Target, signal peptidase I from Candidatus Spechtbacteria: MAWKLSPIFKYTVRGNSMEPTFFEGDSVIVNRLAYLFKKPKKNDVIILKYPKNKKREIMKRIQRVTHKSYFLVGDNVIQSTDSRHFGLVQKESIIGKVTEN

Starting antibody Fv, numbered sequentially along its heavy (H:) and light (L:) chains, with target residues left unprefixed: VH: EVQLQESGPSLVKPSQTLSLTCSVTGDSISSGAWSWIRKFPGNKLEYMGYIKLFGRTYYHPSLKSRISITRDTSKNQYYLQLNSVTTEDTATYYCASVLDYVWGAGTTVTVSS VL: DIVLTQSPATLSVTPGDSVSLSCRASQSVLRNLHWYQQKSHESPRLLIKYASILESGIPSRFSGSGSGTDFTLSINSVETEDFGMYFCQQQRRRPMTFGGGTKLEIK

This is the structural model for those sequences.
Amino acid sequence: MAWKLSPIFKYTVRGNSMEPTFFEGDSVIVNRLAYLFKKPKKNDVIILKYPKNKKREIMKRIQRVTHKSYFLVGDNVIQSTDSRHFGLVQKESIIGKVTEN
Amino acid sequence: EVQLQESGPSLVKPSQTLSLTCSVTGDSISSGAWSWIRKFPGNKLEYMGYIKLFGRTYYHPSLKSRISITRDTSKNQYYLQLNSVTTEDTATYYCASVLDYVWGAGTTVTVSS
Amino acid sequence: DIVLTQSPATLSVTPGDSVSLSCRASQSVLRNLHWYQQKSHESPRLLIKYASILESGIPSRFSGSGSGTDFTLSINSVETEDFGMYFCQQQRRRPMTFGGGTKLEIK
Repeated sequence: MAWKLSPIFKYTVRGNSMEPTFFEGDSVIVNRLAYLFKKPKKNDVIILKYPKNKKREIMKRIQRVTHKSYFLVGDNVIQSTDSRHFGLVQKESIIGKVTEN
Repeated sequence: EVQLQESGPSLVKPSQTLSLTCSVTGDSISSGAWSWIRKFPGNKLEYMGYIKLFGRTYYHPSLKSRISITRDTSKNQYYLQLNSVTTEDTATYYCASVLDYVWGAGTTVTVSS
Repeated sequence: DIVLTQSPATLSVTPGDSVSLSCRASQSVLRNLHWYQQKSHESPRLLIKYASILESGIPSRFSGSGSGTDFTLSINSVETEDFGMYFCQQQRRRPMTFGGGTKLEIK
């Protein structure tokens, strides 16, 4: 069952919450294993399960790390639904780190 | 906190390549987006392009055939190369952080024989 | 490309006057529009981000408004230090573009 999930995958950006860094339709590479032995840190761009609907995946930037919890903000601060709305997220919600493109 | 400083020649001959360096302190260039912008005589600004995470670049269409933006993350520097310059490329060149809205002091480049 | 048209091109005023500078976009940029000031021999300085958010350290006599295609920078009671060039910039779509600028000068 674990072999059905690639350790890296291509993610296509949806929406405008990460503008001007990423625009809708941009492709990035996500590493599912990035945080096995390293803690997420400020400025990492991540894919996570949306807290209000865990079937939805979203992209955000870690703005702040607080005791194993992460405050996330979209780069498009005025057009992003993020931790200013749903609070801190836990590492378990993080699908992976954006590592390429 | 984040600071940018341009360096390079102030005089370049026509048909040569203009090469500039932006040195960045206070933040890592690997995590953001980093631009080159120029101001022509007459105060017109042109957004030339930027380099972002993983070295991905985006260029103004009018420059796409002649421009290259590259980086060296170990030096925390990024670079502009503009090929085949003419006198119309005479401008003040700025490097700038896209996400922090901070600009370097600028460097004036004259293209002349 | 999104064209930003600034008007007027030049605005001559006496210190103490209040002024408004216009930036119009050829298509909607939502609120992804920023205002910069550039004085002679200086680099541009951010005044307003996202149409209306005043940057830290910028005097409160500066304010911004608008969304979509029509944007305004207002200066309440112009001071002698405010003379110079003003530019709007959009970051909604590539290529990112600047307006042609408004020169604020002493009458």

Every structure and binding effect described here was computed, and none was measured.

## Variant 1: H:R56Y

H:R56Y was predicted to be neutral. In CDR-H2, the arginine had rested against the target's N101. The tyrosine instead lay against V28 and hydrogen-bonded to the backbone of I29 and T99. Hydrogen bonds also appeared from H:Y50 to the P20 backbone and from L:N32 to N76, and H:K52 leaned on T21. These additions brought no net gain, so the starting design remained the reference, the best design so far against which each variant was compared.

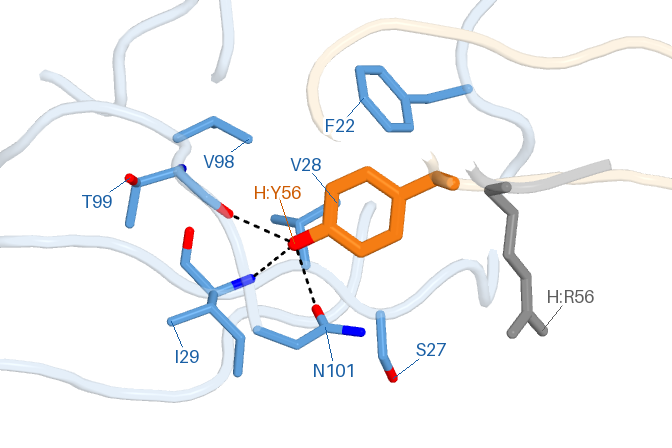
H:R56Y near target residues V28, I29, T99 and N101, with the old side chain gray, the new one orange and the target's residues blue. These views use one predicted model apiece and draw its polar contacts as dashes; a bond that most other predictions lack is treated as absent in the text.

## Variant 2: H:K52N

With H:K52N, predicted binding was stronger. This CDR-H2 lysine had formed a salt bridge with D26 and a hydrogen bond to the T21 backbone. Asparagine gave up both and hydrogen-bonded to N101. Around it, H:F54 settled against F22, H:Y58 bonded to N101, and L:R92 pressed against E19.

Burying a lysine costs solvation and flexibility, which a salt bridge does not always repay. The short, neutral amide probably fitted this spot more easily and let its neighbors close in. This variant became the reference.

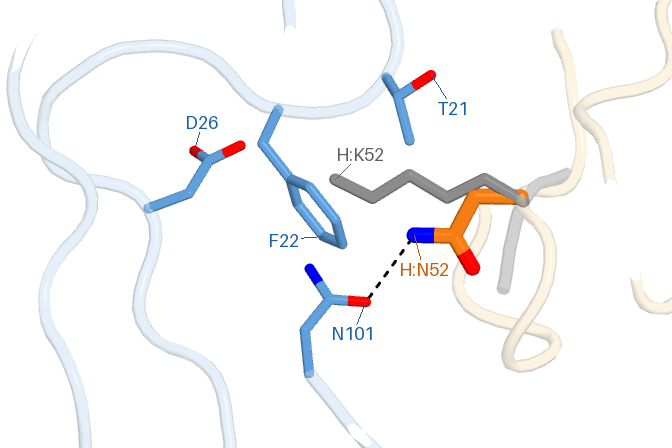
H:K52N with target residues T21, F22, D26 and N101.

## Variant 3: H:L53I

H:L53I ranked worse and was dropped. In the reference, this CDR-H2 leucine only grazed T21, F22, V45 and R61. Isoleucine stayed loosely near T21, V45 and R61 but no longer reached F22, and L:R92 lost its packing against E19. The two side chains are equally large, but isoleucine branches closer to the backbone, which may have suited this largely hydrophobic patch less well.

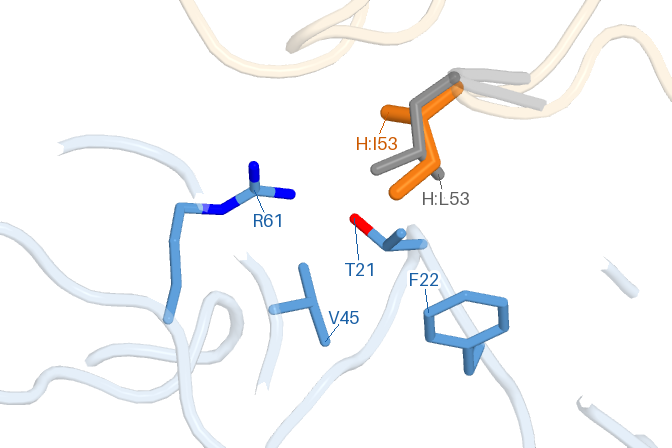
H:L53I with target residues T21, F22, V45 and R61.

## Variant 4: L:Q91M

The calculation was indifferent to L:Q91M. Glutamine and methionine at this CDR-L3 position both lay against P20, while the hydrogen bond from L:Y50 to the D75 backbone disappeared in the variant. The proline ring seemed to accept either side chain of this length, polar or not. The reference kept glutamine.

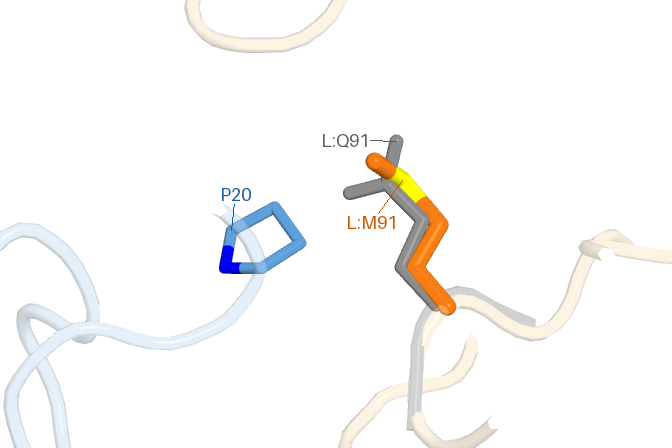
L:Q91M beside target residue P20.

## Variant 5: H:S31T/L:N32S

The pair H:S31T/L:N32S outperformed the reference in silico. In CDR-H1, threonine did what serine had done, touching N43 and hydrogen-bonding to R61 through the backbone. In CDR-L1, asparagine had hydrogen-bonded to E19, whereas the shorter serine merely brushed E19 and N76. The bond from L:Y50 to the D75 backbone was also lost.

The contacts did not explain the gain, and neither mutation was tested alone, so neither could take the credit. Both were carried into the new reference.

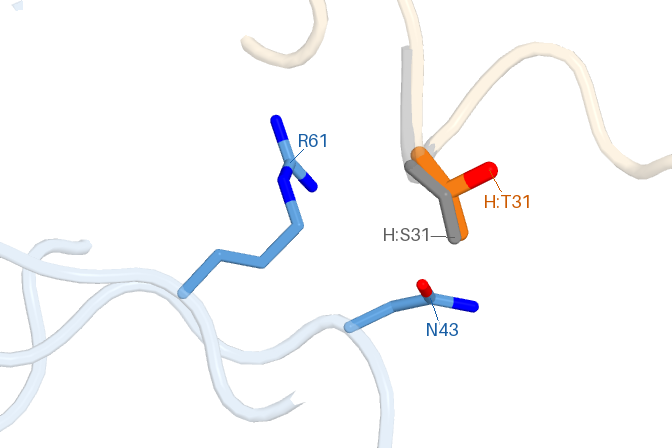
H:S31T with target residues N43 and R61.

## Variant 6: L:R31S

L:R31S left predicted binding essentially unchanged. The CDR-L1 arginine had lain along I78, which serine could hardly reach. Since removing both the charge and most of the side chain made little difference, this contact probably contributed little. The mutation was not retained.

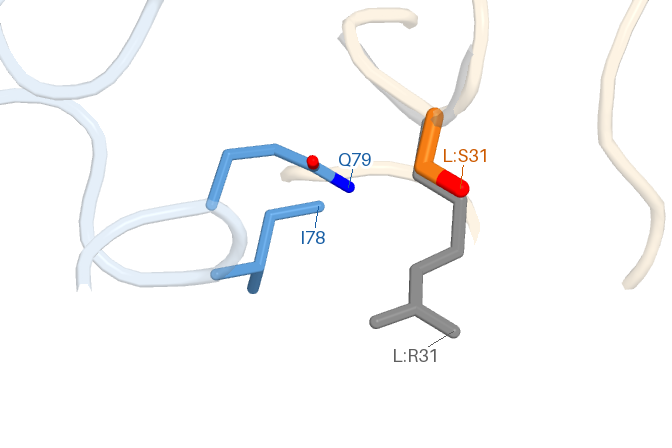
L:R31S near target residues I78 and Q79.

## Variant 7: L:Y50T

L:Y50T was predicted to be deleterious. The CDR-L2 tyrosine had covered both V77 and I78, while threonine touched only I78, and L:R31 lost its own contact with I78. A broad aromatic ring can shield adjacent aliphatic side chains from water, and threonine was probably too small to do so. Tyrosine stayed.

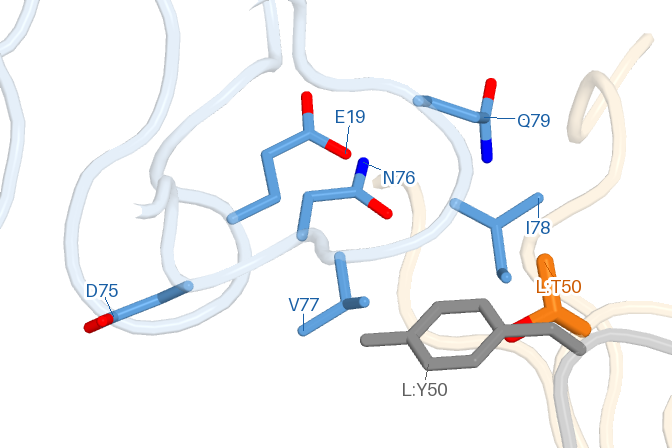
L:Y50T beside the target loop containing D75, N76, V77 and I78.

## Variant 8: L:R31K

L:R31K ranked level with the reference and was not adopted. Lysine rested against I78 as arginine had, presumably through its aliphatic stem. Together with the serine result, this marked L:31 as a tolerant position.

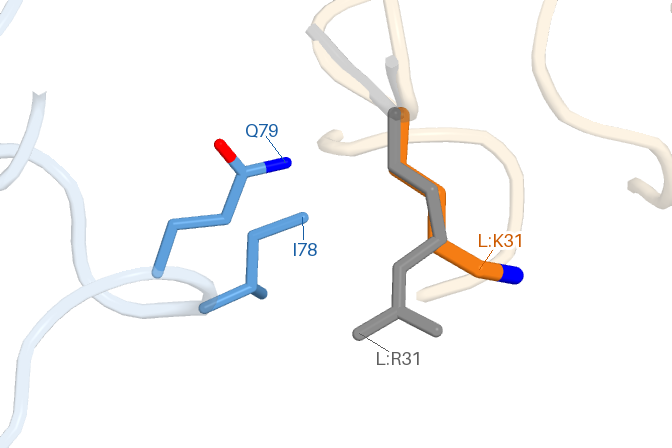
L:R31K near target residues I78 and Q79.

## Variant 9: L:S32D/L:R94T

Predicted binding was far weaker with L:S32D/L:R94T. In CDR-L1, where serine had only skimmed E19 and N76, aspartate hydrogen-bonded to N76 and Q79 but brought its negative charge close to that of E19. In CDR-L3, threonine kept the arginine's contact with F23 but lost its salt bridge to D26.

The heavy chain's contacts shifted too. H:N52, H:F54 and H:R56 all let go of N101. H:R56 paired with D26, H:N52 bonded to the T21 backbone, and H:Y50 met P20. Repulsion at E19 and loss of the original salt bridge were both plausible causes, but this variant could not separate them. Both mutations were discarded.

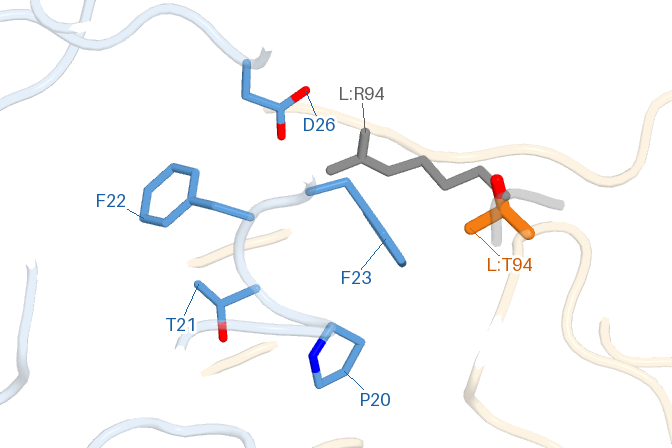
L:R94T with target residues P20, F23 and D26.

## Variant 10: H:N52K/L:R31K

H:N52K/L:R31K underperformed in silico and was set aside. L:K31 maintained the contact with I78. The restored H:K52 exchanged the hydrogen bond to N101 for its former links to D26 and the T21 backbone. L:M96 gained contact with P20, but H:F54 left F22 and H:Y58 lost its bond to N101.

Because L:R31K alone had been neutral on the same reference, H:N52K was the likely cause. This agreed with variant 2: asparagine was preferred even though lysine could make a salt bridge.

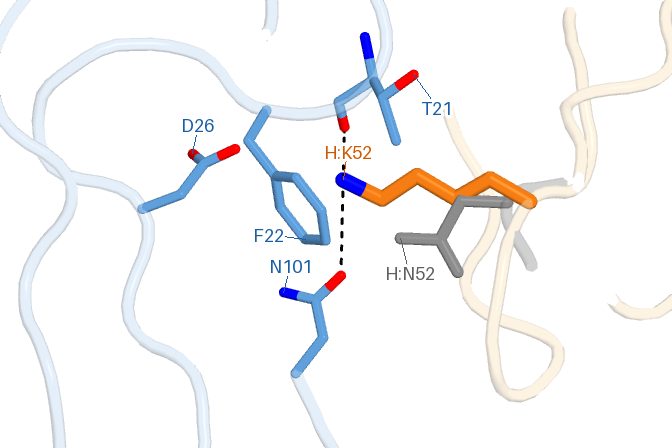
H:N52K with target residues T21, F22, D26 and N101.

## Variant 11: L:R94Y

L:R94Y was strongly disfavored by the calculation. Tyrosine preserved the contact with F23 but, being uncharged, could not replace the salt bridge to D26. Once again H:N52, H:F54 and H:R56 withdrew from N101. New contacts of H:Y50 with P20, H:N52 with the T21 backbone and H:F54 with V45 did not compensate.

This single mutation showed that replacing L:R94 was enough for a large predicted loss, probably because the arginine served F23 with its stem and D26 with its charged tip. Arginine was kept.

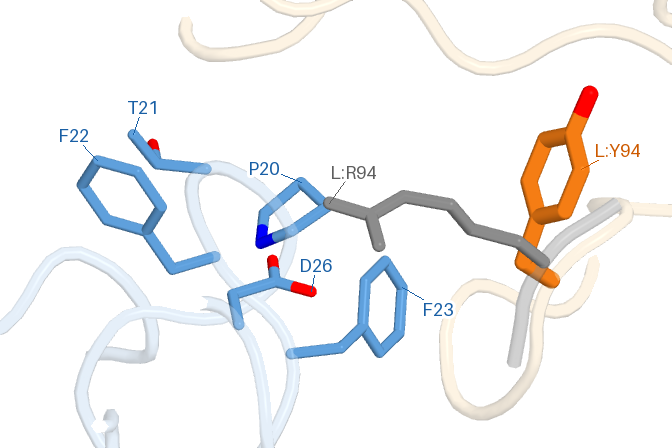
L:R94Y with target residues P20, F23 and D26.

## Variant 12: L:R94F

L:R94F also ranked far worse and was rejected. The complex could not be modelled reliably, so no contacts could be assigned to the phenylalanine. Like threonine and tyrosine, it offered D26 no positive charge, which was consistent with that salt bridge helping to position the antibody.

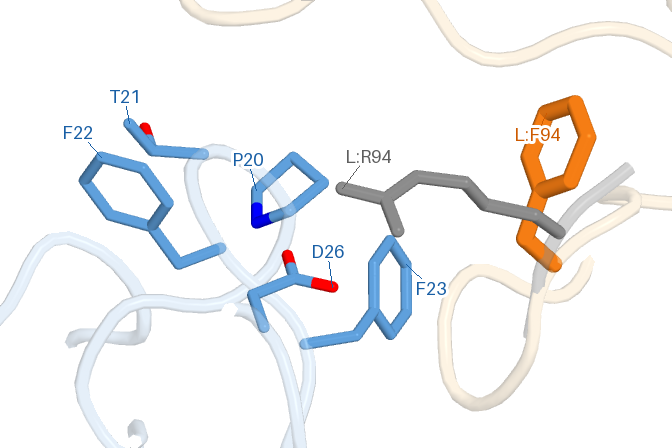
L:R94F with target residues F22, F23 and D26.

## Variant 13: H:Y58I

H:Y58I made predicted binding much weaker. The CDR-H2 tyrosine had hydrogen-bonded to N101, whereas isoleucine found no stable partner on the target. H:N52, H:F54 and H:R56 lost N101 as well, although H:R56 gained a bond to the S27 backbone and L:M96 touched P20. The spread of these changes suggested that the ring helped organize the surrounding loop, beyond supplying a hydroxyl group. The reference retained tyrosine.

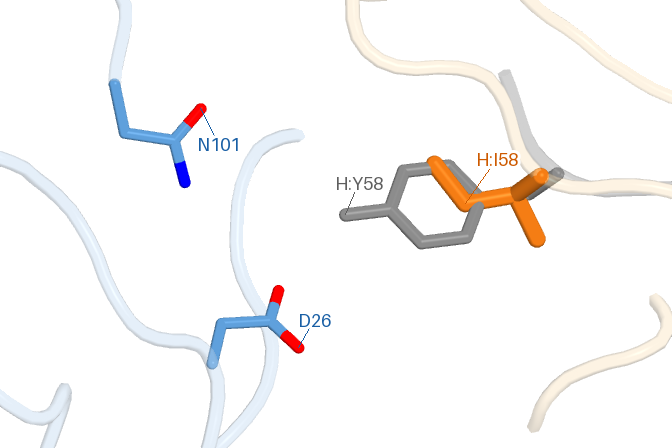
H:Y58I with target residues D26 and N101.

## Variant 14: H:F54T

H:F54T was predicted to be beneficial. The CDR-H2 phenylalanine had spread across F22, V98, T99, E100 and N101. Threonine kept the F22 contact and formed a backbone-to-backbone hydrogen bond with N101. H:L53 packed against V45, H:N52 switched from N101 to the T21 backbone, and the framework residue H:R71 formed a salt bridge with E100. H:R56 and H:Y58 also released N101.

The bulky ring may have kept the loop from approaching this mostly polar end of the target, where a small residue allowed backbone pairing and charge matching. The result also showed that the earlier N101 contacts were replaceable, so their loss alone need not have explained variants 9, 11 and 13. This variant became the reference.

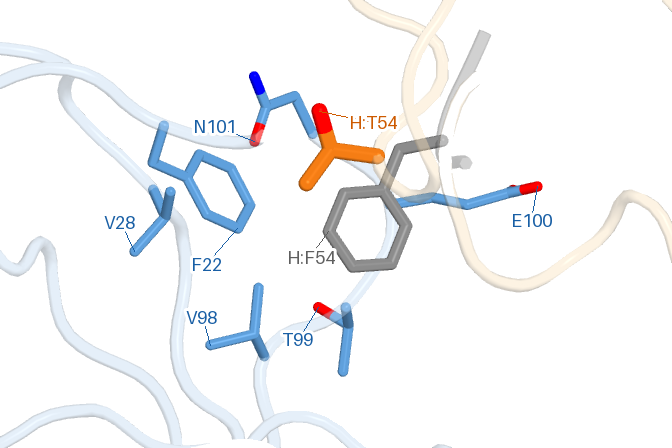
H:F54T with target residues F22, V98, T99, E100 and N101.

## Variant 15: H:L99F

H:L99F was disfavored by the calculation. The CDR-H3 leucine had touched both P20 and D75, while phenylalanine retained only D75. The larger, flat ring apparently fitted less well against the proline, so leucine stayed.

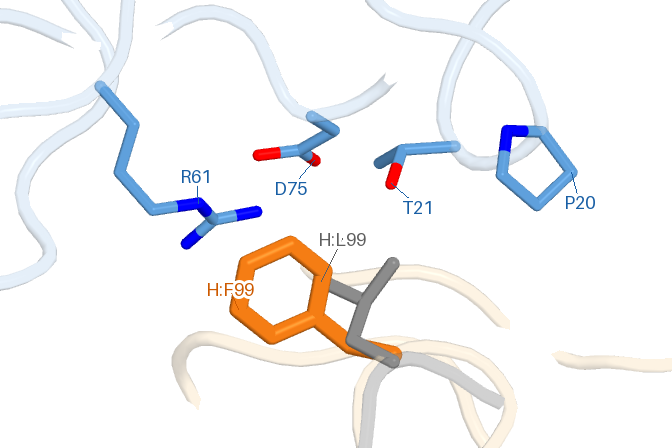
H:L99F with target residues P20 and D75.

## The resulting design

The best design overall was variant 14, carrying H:S31T/H:K52N/H:F54T/L:N32S. It ranked far better than the starting design, and its interface was predicted with confidence.

Final sequence: VH: EVQLQESGPSLVKPSQTLSLTCSVTGDSISTGAWSWIRKFPGNKLEYMGYINLTGRTYYHPSLKSRISITRDTSKNQYYLQLNSVTTEDTATYYCASVLDYVWGAGTTVTVSS VL: DIVLTQSPATLSVTPGDSVSLSCRASQSVLRSLHWYQQKSHESPRLLIKYASILESGIPSRFSGSGSGTDFTLSINSVETEDFGMYFCQQQRRRPMTFGGGTKLEIK

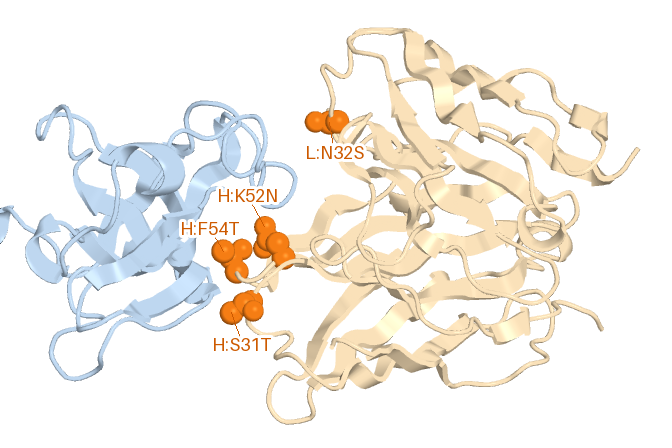
The whole final complex, with the target pale blue, the binder pale orange and the side chains that differ from the start as orange spheres.

## What the predictions favored

The modelled interface centered on the target's E19–F23 loop and nearby D26. The predictions favored arginine at L:94, lying against F23 and pairing with D26; every uncharged replacement tried came with a large loss. L:R92 paired with E19, and H:V98, H:L99, L:Q91 and L:M96 surrounded P20, whose backbone bonded to H:Y50.

On one flank, the calculations preferred tyrosine at L:50 to cover V77 and I78. On the other, they preferred leucine at H:53 against F22 and V45, and small polar residues at H:52 and H:54, which bonded to the backbone of T21 and N101 while H:R71 reached E100. Tyrosine was favored at H:58 when tested, although it made no direct contact in the final model. H:T31 and L:S32 were supported only as a pair, while H:56, L:31 and L:91 tolerated the substitutions tried.

The predictions argued against removing the charge at L:94, shrinking L:Y50, or placing lysine at H:52, isoleucine at H:53 or H:58, or phenylalanine at H:54 or H:99. An acidic residue at L:32, next to E19, was also suspect, though never tested alone.